The target is the FeoA domain protein of Fannyhessea vaginae.

Target sequence: MQQNKTVEIHGMSGDCMPLSFMREGSVCRVCAVRGNDDTKHHITSLGFVDGALVEIISKLSGSVIVRIKGTTFGIGSEIARRIYVH

Starting nanobody (VHH), numbered sequentially along the chain: EVQLLESGGGEVQPGGSLRLSCAASGFTFSSYYMSWYRQAPGKQREWVSTINTTGSTYYAESVKGRFTISRDNAKNTLYLQMSSLRAEDTAVYYCAKNLPEIWNLDGGIFVYWGQGTLVTVKP

Folding the sequences together gives this model.
């Protein structure tokens, strides 16, 4: 007999993908930041933590311009691939 | 110790040009995104331009088409070529060392490494 579990998944999708895959104008939520180094800790200190709302403002030359918690950041491609969103 | 020394500021008439320089030392210059910020009298500091480690450039809308950021990694020097200057460009201009691949476009939170250079565009 299968147990029917309903799990509330926050955000719009259960799948997480790199921030760099999101389209301009998207609004998404942070799943996780990949890695275990000082760079990861700095990214999370800027507000990129589980559940945080991220607005994709534009994408230029491999960089992503995002808004998070009222602040606008430019993020290079290497860092954008470490931030997972859904 | 990280040092950033801006130069090239001065007085100029509207429509004129200036070239700002920033001499950098104390870190691996070629490994960091570098930015210019400015602060006009009585205004909040604002982001002007950023150049990444491979030479891609980014500009605030207010300066796009008039300002050109560049870098010379062999000389550890950041540049800002300003043309078609306007009165609203009057400000102290600051060179900033960013985090690797992250910069603040609002100008509210960033790290200063120099004293800045004053640009005055006469009315």
């Amino acid at each position: 007999m299968q147990q029917n579990k309903t799990v509330e998944i926050h955000g719009m999708s259960g799948d997480c993908m790199p921030l760099s895959f999101m389209r301009e104008g998207s609004v998404c939520r942070v799943c996780a930041v990949r890695g275990n180094d000082d760079t990861k800790h700095h990214i999370t200190s800027l507000g990129f933590v589980d559940g945080a709302l991220v607005e994709i403002i534009s994408k230029l030359s491999g960089s992503v311009i995002v808004r998070i918690k009222g602040t606008t950041f430019g993020i290079g491609s290497e860092i954008a691939r470490r931030i997972y969103v859904h | 110790e990280v040092q950033l020394l801006e130069s090239g500021g001065g007085e100029v008439q509207p429509g004129g040009s200036l070239r700002l320089s920033c001499a950098a030392s104390g870190f691996t210059f070629s490994s960091y995104y570098m930015s210019w910020y400015r602060q006009a009298p009585g205004k909040q500091r604002e982001w002007v331009s950023t150049i990444n480690t491979t030479g891609s450039t980014y500009y605030a809308e207010s300066v796009k088409g008039r300002f050109t950021i560049s870098r010379d990694n062999a000389k550890n020097t950041l540049y800002l070529q300003m043309s078609s200057l306007r009165a609203e460009d009057t400000a102290v201009y600051y060179c900033a060392k960013n985090l690797p691949e992250i910069w603040n476009l609002d100008g509210g939170i960033f790290v200063y490494w120099g004293q800045g250079t004053l640009v005055t565009v006469k009315p």

All structures and binding changes described here are computed predictions, not measurements.

## Mutant 1: p.Leu105Tyr

The starting design serves as the current lead. Its Leu105, in CDR3, rests against target Ile65, Thr72 and Phe73 and shares a backbone hydrogen bond with Thr72. The mutation p.Leu105Tyr is predicted to weaken binding greatly. No reliable bound structure emerges, but the larger, more polar tyrosine may not fit this mostly hydrophobic patch.

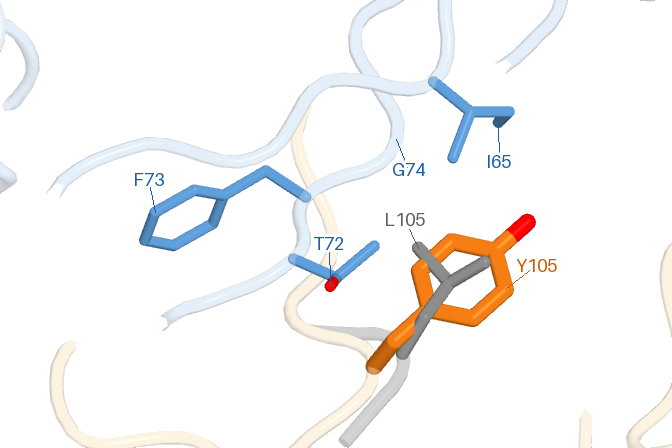
The site of p.Leu105Tyr, with the old side chain gray, the new one orange, and target Ile65, Thr72, Phe73 and Gly74 blue. The close-ups each come from a single predicted structure, whose polar contacts are dashed; a bond that most other predictions lack is treated as absent in the text.

## Mutant 2: p.Asp106Glu

Binder Asp106, also in CDR3, touches target Thr72 and hydrogen-bonds to its backbone and side chain. There is reason to expect that p.Asp106Glu makes binding weaker. The new contacts are uncertain. Because the charge is conserved, glutamate's extra length is the likely difficulty.

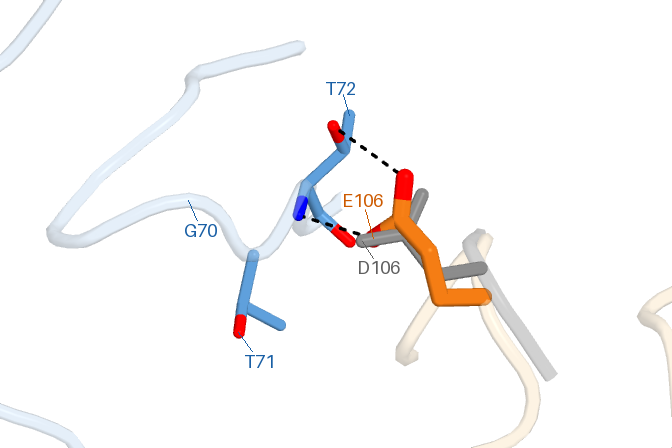
The mutation p.Asp106Glu beside target Gly70, Thr71 and Thr72.

## Mutant 3: p.Tyr33Pro

In CDR1, binder Tyr33 lies against target Gly76. The prediction for p.Tyr33Pro is that binding is sharply down. The mutant cannot be placed confidently on the target. Proline removes the phenol group and restricts the backbone, and either change could be responsible.

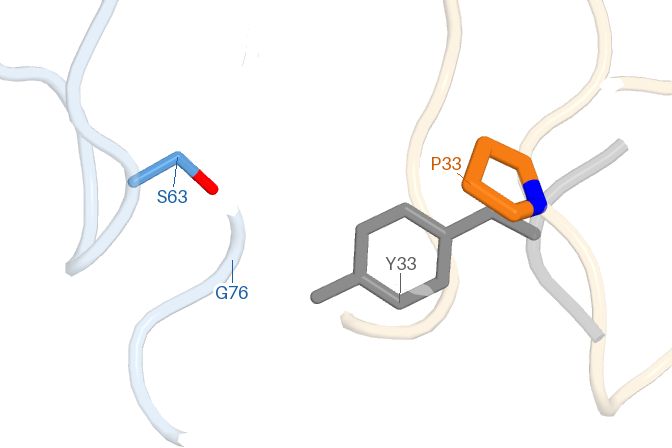
The mutation p.Tyr33Pro with target Ser63 and Gly76.

## Mutant 4: p.Tyr58Ser

Binder Tyr58, in CDR2, covers the target strand residues Leu60 and Ser63 and hydrogen-bonds to the latter. Swap in serine and the nanobody ends up a much weaker predicted binder. Its position on the target is unresolved. Serine retains a hydroxyl but is probably too small to cover the same surface.

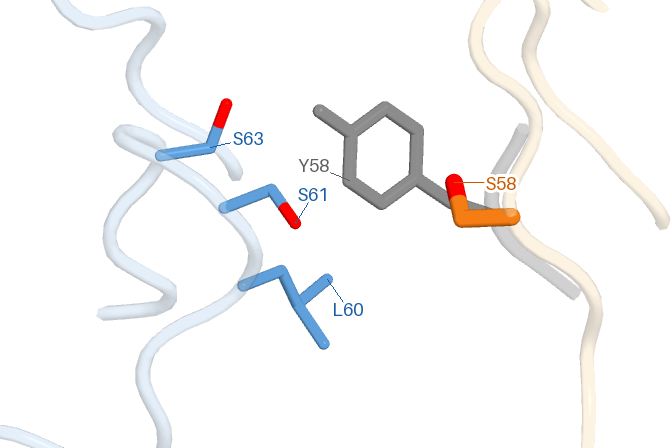
The mutation p.Tyr58Ser near target Leu60, Ser61 and Ser63.

## Mutant 5: p.Ser56Ile

Binder Ser56, in CDR2, only grazes Ser61 in a target loop. For p.Ser56Ile, the prediction is enhanced binding. Isoleucine settles against target Ser61, suggesting that its bulk closes a small gap. This mutant becomes the current lead.

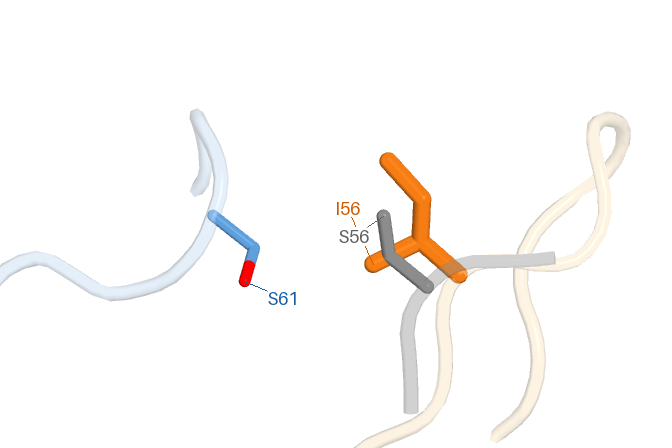
The mutation p.Ser56Ile beside target Ser61.

## Mutant 6: p.Thr54Gly

Nearby in CDR2, binder Thr54 makes no lasting contact with the target. Relative to the current lead, p.Thr54Gly seems to leave predicted complex formation essentially unaffected. Glycine makes no lasting contact either, which may explain the tolerance, although binder Tyr33 loses its packing against target Gly76. The mutation is not carried forward.

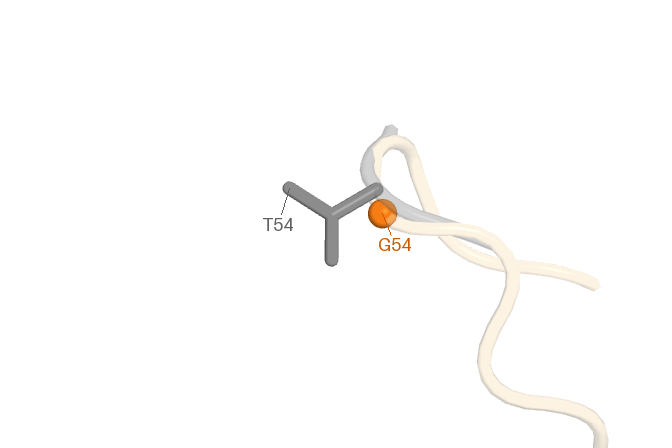
The mutation p.Thr54Gly, with no target residue close enough to draw.

## Mutant 7: p.Asp106Lys

In the current lead, Asp106 still touches target Thr72 and hydrogen-bonds to its backbone. The mutation p.Asp106Lys is computed to weaken binding greatly. No dependable complex results. Lysine is long, positive and unable to accept a hydrogen bond, so it probably cannot take over the role of a short carboxylate.

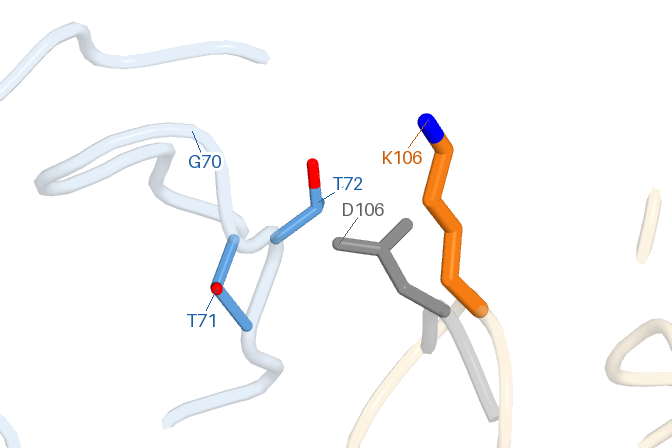
The mutation p.Asp106Lys with target Gly70, Thr71 and Thr72.

## Mutant 8: p.Asn104Pro

Binder Asn104, in CDR3, contacts target Phe73. There is reason to expect that p.Asn104Pro makes binding far weaker. The bound arrangement is uncertain. In the current lead, both neighboring residues form backbone hydrogen bonds with a target strand, and proline may bend this segment out of alignment.

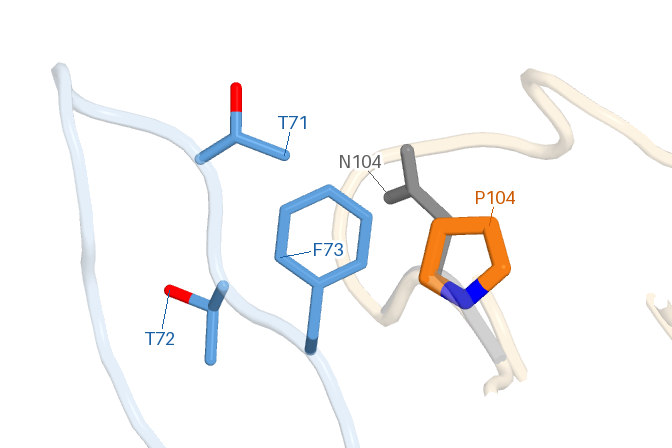
The mutation p.Asn104Pro alongside target Thr71, Thr72 and Phe73.

## Mutant 9: p.Trp103Pro

Binder Trp103, in CDR3, lies against target Ile65 and Gly74 and pairs with the Gly74 backbone. With p.Trp103Pro, predicted binding is steeply down. No new contacts can be assigned with confidence. Proline lacks both the broad indole ring and a backbone NH, so packing and strand pairing may suffer together.

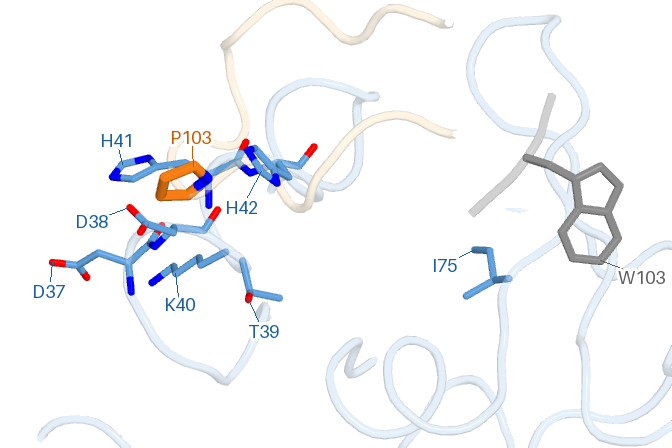
The p.Trp103Pro mutant overlaid on the current lead's pose, with target Asp37 through His42 and Ile75.

## Mutant 10: p.Tyr33Arg

Binder Tyr33 still contacts target Gly76 in the current lead. Swap in arginine and the nanobody is expected to end up a far weaker binder. It adopts no well-defined position on the target. Taken with the proline result, this suggests that some feature of tyrosine matters which a long, flexible cation cannot supply.

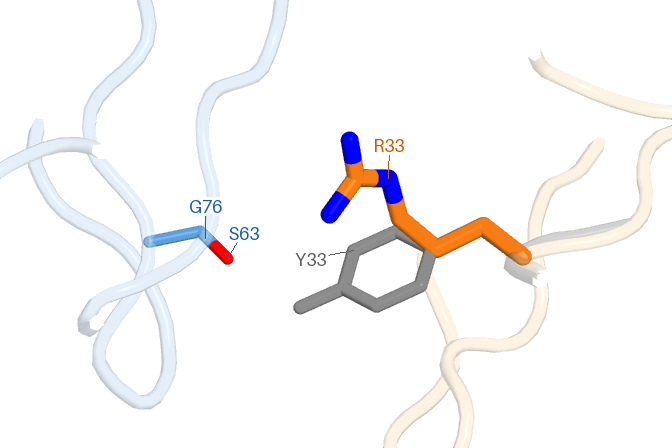
The p.Tyr33Arg mutant overlaid on the current lead's pose, with target Ser63 and Gly76.

## Mutant 11: p.Tyr58Pro

Binder Tyr58 retains its contacts with target Leu60 and Ser63, including the hydrogen bond. For p.Tyr58Pro, the prediction is greatly reduced binding. The model yields no trustworthy complex. Like serine, proline removes the aromatic surface, and it may also distort the local backbone.

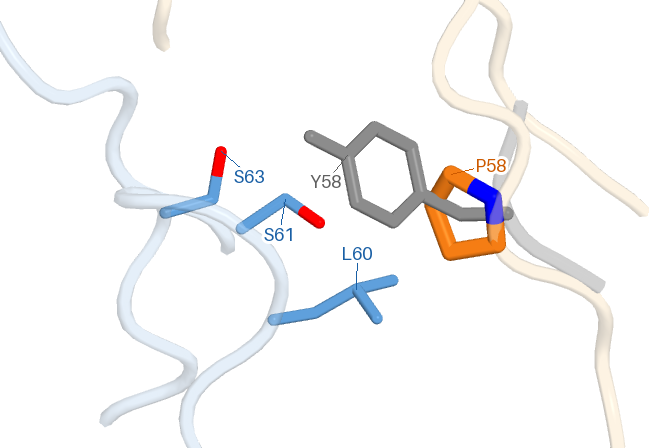
The mutation p.Tyr58Pro near target Leu60, Ser61 and Ser63.

## Mutant 12: p.Tyr58Trp

Tryptophan now replaces the same binder tyrosine, which touches target Leu60 and hydrogen-bonds to target Ser63. Relative to the current lead, p.Tyr58Trp is predicted to favor complex formation strongly.

The hydrogen bond disappears, but the indole still covers target Leu60 and Ser63 and also reaches Ile65. Binder Ile56 gains contact with target Leu60 as well. Broader hydrophobic coverage probably outweighs the lost bond, consistent with the results for the smaller serine and proline. The current lead now carries p.Ser56Ile/p.Tyr58Trp.

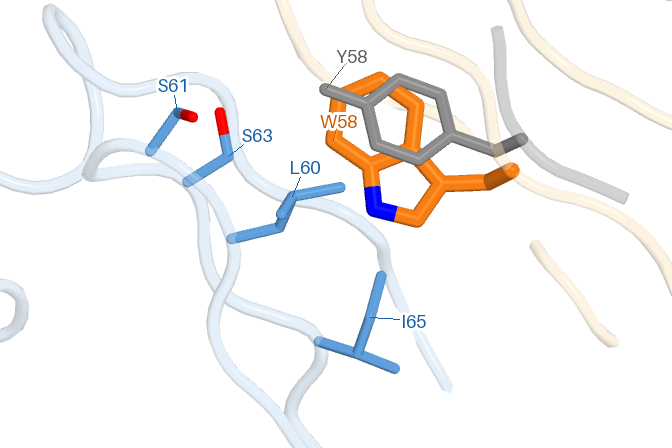
The mutation p.Tyr58Trp with target Leu60, Ser61, Ser63 and Ile65.

## Mutant 13: p.Leu105Thr

Binder Leu105 sits against target Ile65, Thr72 and Phe73, with its backbone bonded to that of Thr72. The mutation p.Leu105Thr is predicted to weaken binding severely. Its contacts cannot be established. Threonine is smaller than leucine and tyrosine is larger, yet both add polarity and both fare poorly, suggesting a site suited to a medium-sized nonpolar group.

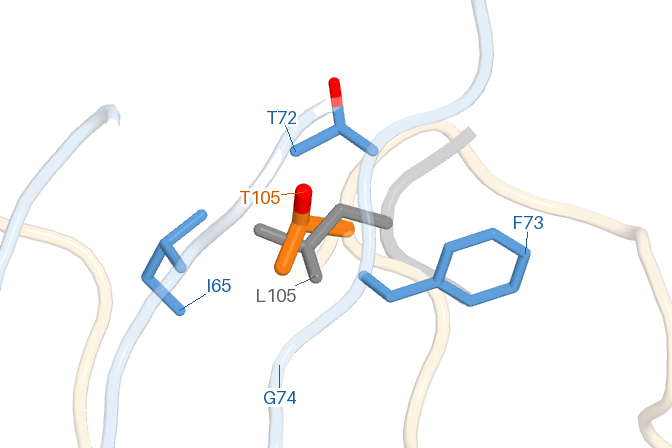
The mutation p.Leu105Thr beside target Ile65, Thr72, Phe73 and Gly74.

## Mutant 14: p.Glu101Gly

Binder Glu101, in CDR3, shares a backbone hydrogen bond with target Gly76 and touches Gly76, Glu78 and Ile79. It also hydrogen-bonds to the backbone of target Ser77, Glu78 and Ile79, at the start of a helix. There is reason to expect that p.Glu101Gly makes binding stronger.

Glycine keeps only the backbone bond to target Gly76, and binder Ile56 loses contact with target Leu60. However, binder Tyr33 now touches and hydrogen-bonds to target Glu78, while binder Asn104 gains a hydrogen bond to the target Thr72 backbone. Removing the glutamate may relieve repulsion from target Glu78 and let the tyrosine engage it. A side chain with many contacts can therefore still be a liability. The mutation joins the current lead.

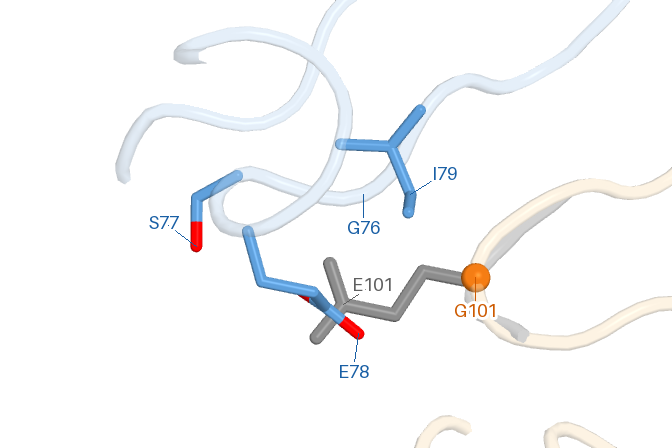
The mutation p.Glu101Gly with target Gly76, Ser77, Glu78 and Ile79.

## Mutant 15: p.Tyr33Phe

Binder Tyr33 now contacts target Gly76 and Glu78 and hydrogen-bonds to the latter. Swap in phenylalanine and the nanobody ends up a much weaker predicted binder. The ring still meets target Gly76, but the Glu78 interactions vanish, and binder Leu99 loses contact with target His42. Since only a hydroxyl is removed, its hydrogen bond is probably important in the current lead.

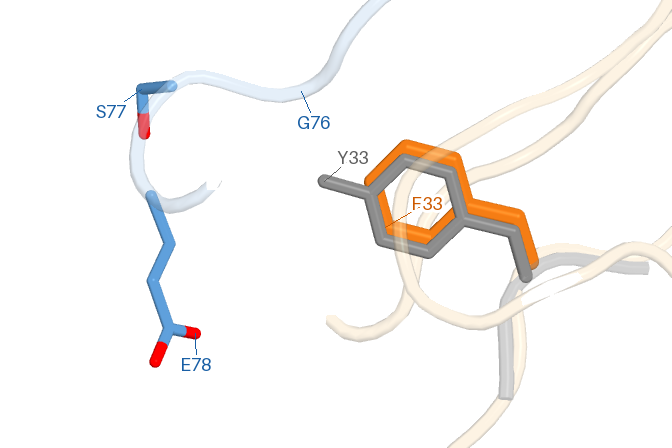
The mutation p.Tyr33Phe near target Gly76, Ser77 and Glu78.

## Mutant 16: p.Asp106His

Binder Asp106 continues to touch target Thr72 and bond to its backbone. Put histidine in its place and the nanobody is expected to bind far more weakly. Histidine contacts target Thr71 and Thr72 and hydrogen-bonds to the Thr72 side chain, but binder positions 104 and 106 both lose their bonds to that residue's backbone. Together with glutamate and lysine, this suggests a need for both the short reach and the carboxylate of aspartate.

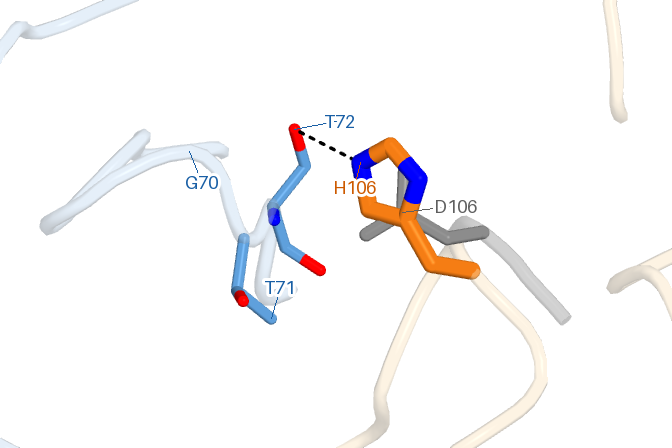
The mutation p.Asp106His beside target Gly70, Thr71 and Thr72.

## The resulting design and the target's preferences

The best design is mutant 14, carrying p.Ser56Ile/p.Tyr58Trp/p.Glu101Gly. It is predicted to bind far better than the starting nanobody, and its interface is modelled with confidence.

Final sequence: EVQLLESGGGEVQPGGSLRLSCAASGFTFSSYYMSWYRQAPGKQREWVSTINTTGITWYAESVKGRFTISRDNAKNTLYLQMSSLRAEDTAVYYCAKNLPGIWNLDGGIFVYWGQGTLVTVKP

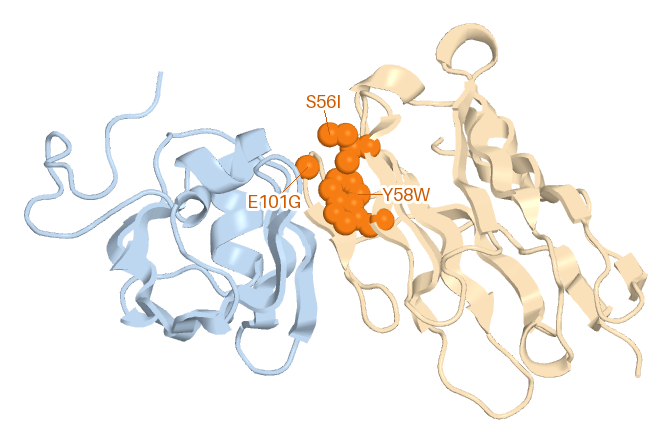
The whole final complex, with the target pale blue, the binder pale orange and the positions of p.Ser56Ile/p.Tyr58Trp/p.Glu101Gly as orange spheres.

The predictions favor a CDR3 that pairs with the target strand from Thr72 to Gly74 and covers the adjoining hydrophobic surface. Binder Trp103 and Leu105 supply backbone bonds and nonpolar bulk, while the short, polar Asn104 and Asp106 engage the target Thr72 backbone. Binder Leu99, Ile102 and Phe110 gather around target Leu46, and binder Ile109 meets target Phe73, although no mutant tests these positions.

In CDR2, the predictions favor a large aromatic residue at 58, over target Leu60 and Ser63, and isoleucine over serine at 56. The contacts of binder Ile56, and that between binder Trp58 and target Ile65, are less certain because they do not persist in the final model. Near target Glu78, the preferred binder residues are glycine at 101 and tyrosine, with its hydroxyl, at 33.

The changes to avoid in the binder, by the same predictions, are proline at 33, 58, 103 or 104, a small residue at 58, a polar replacement for Leu105, loss of the Tyr33 phenol, and a longer or positively charged side chain at 106.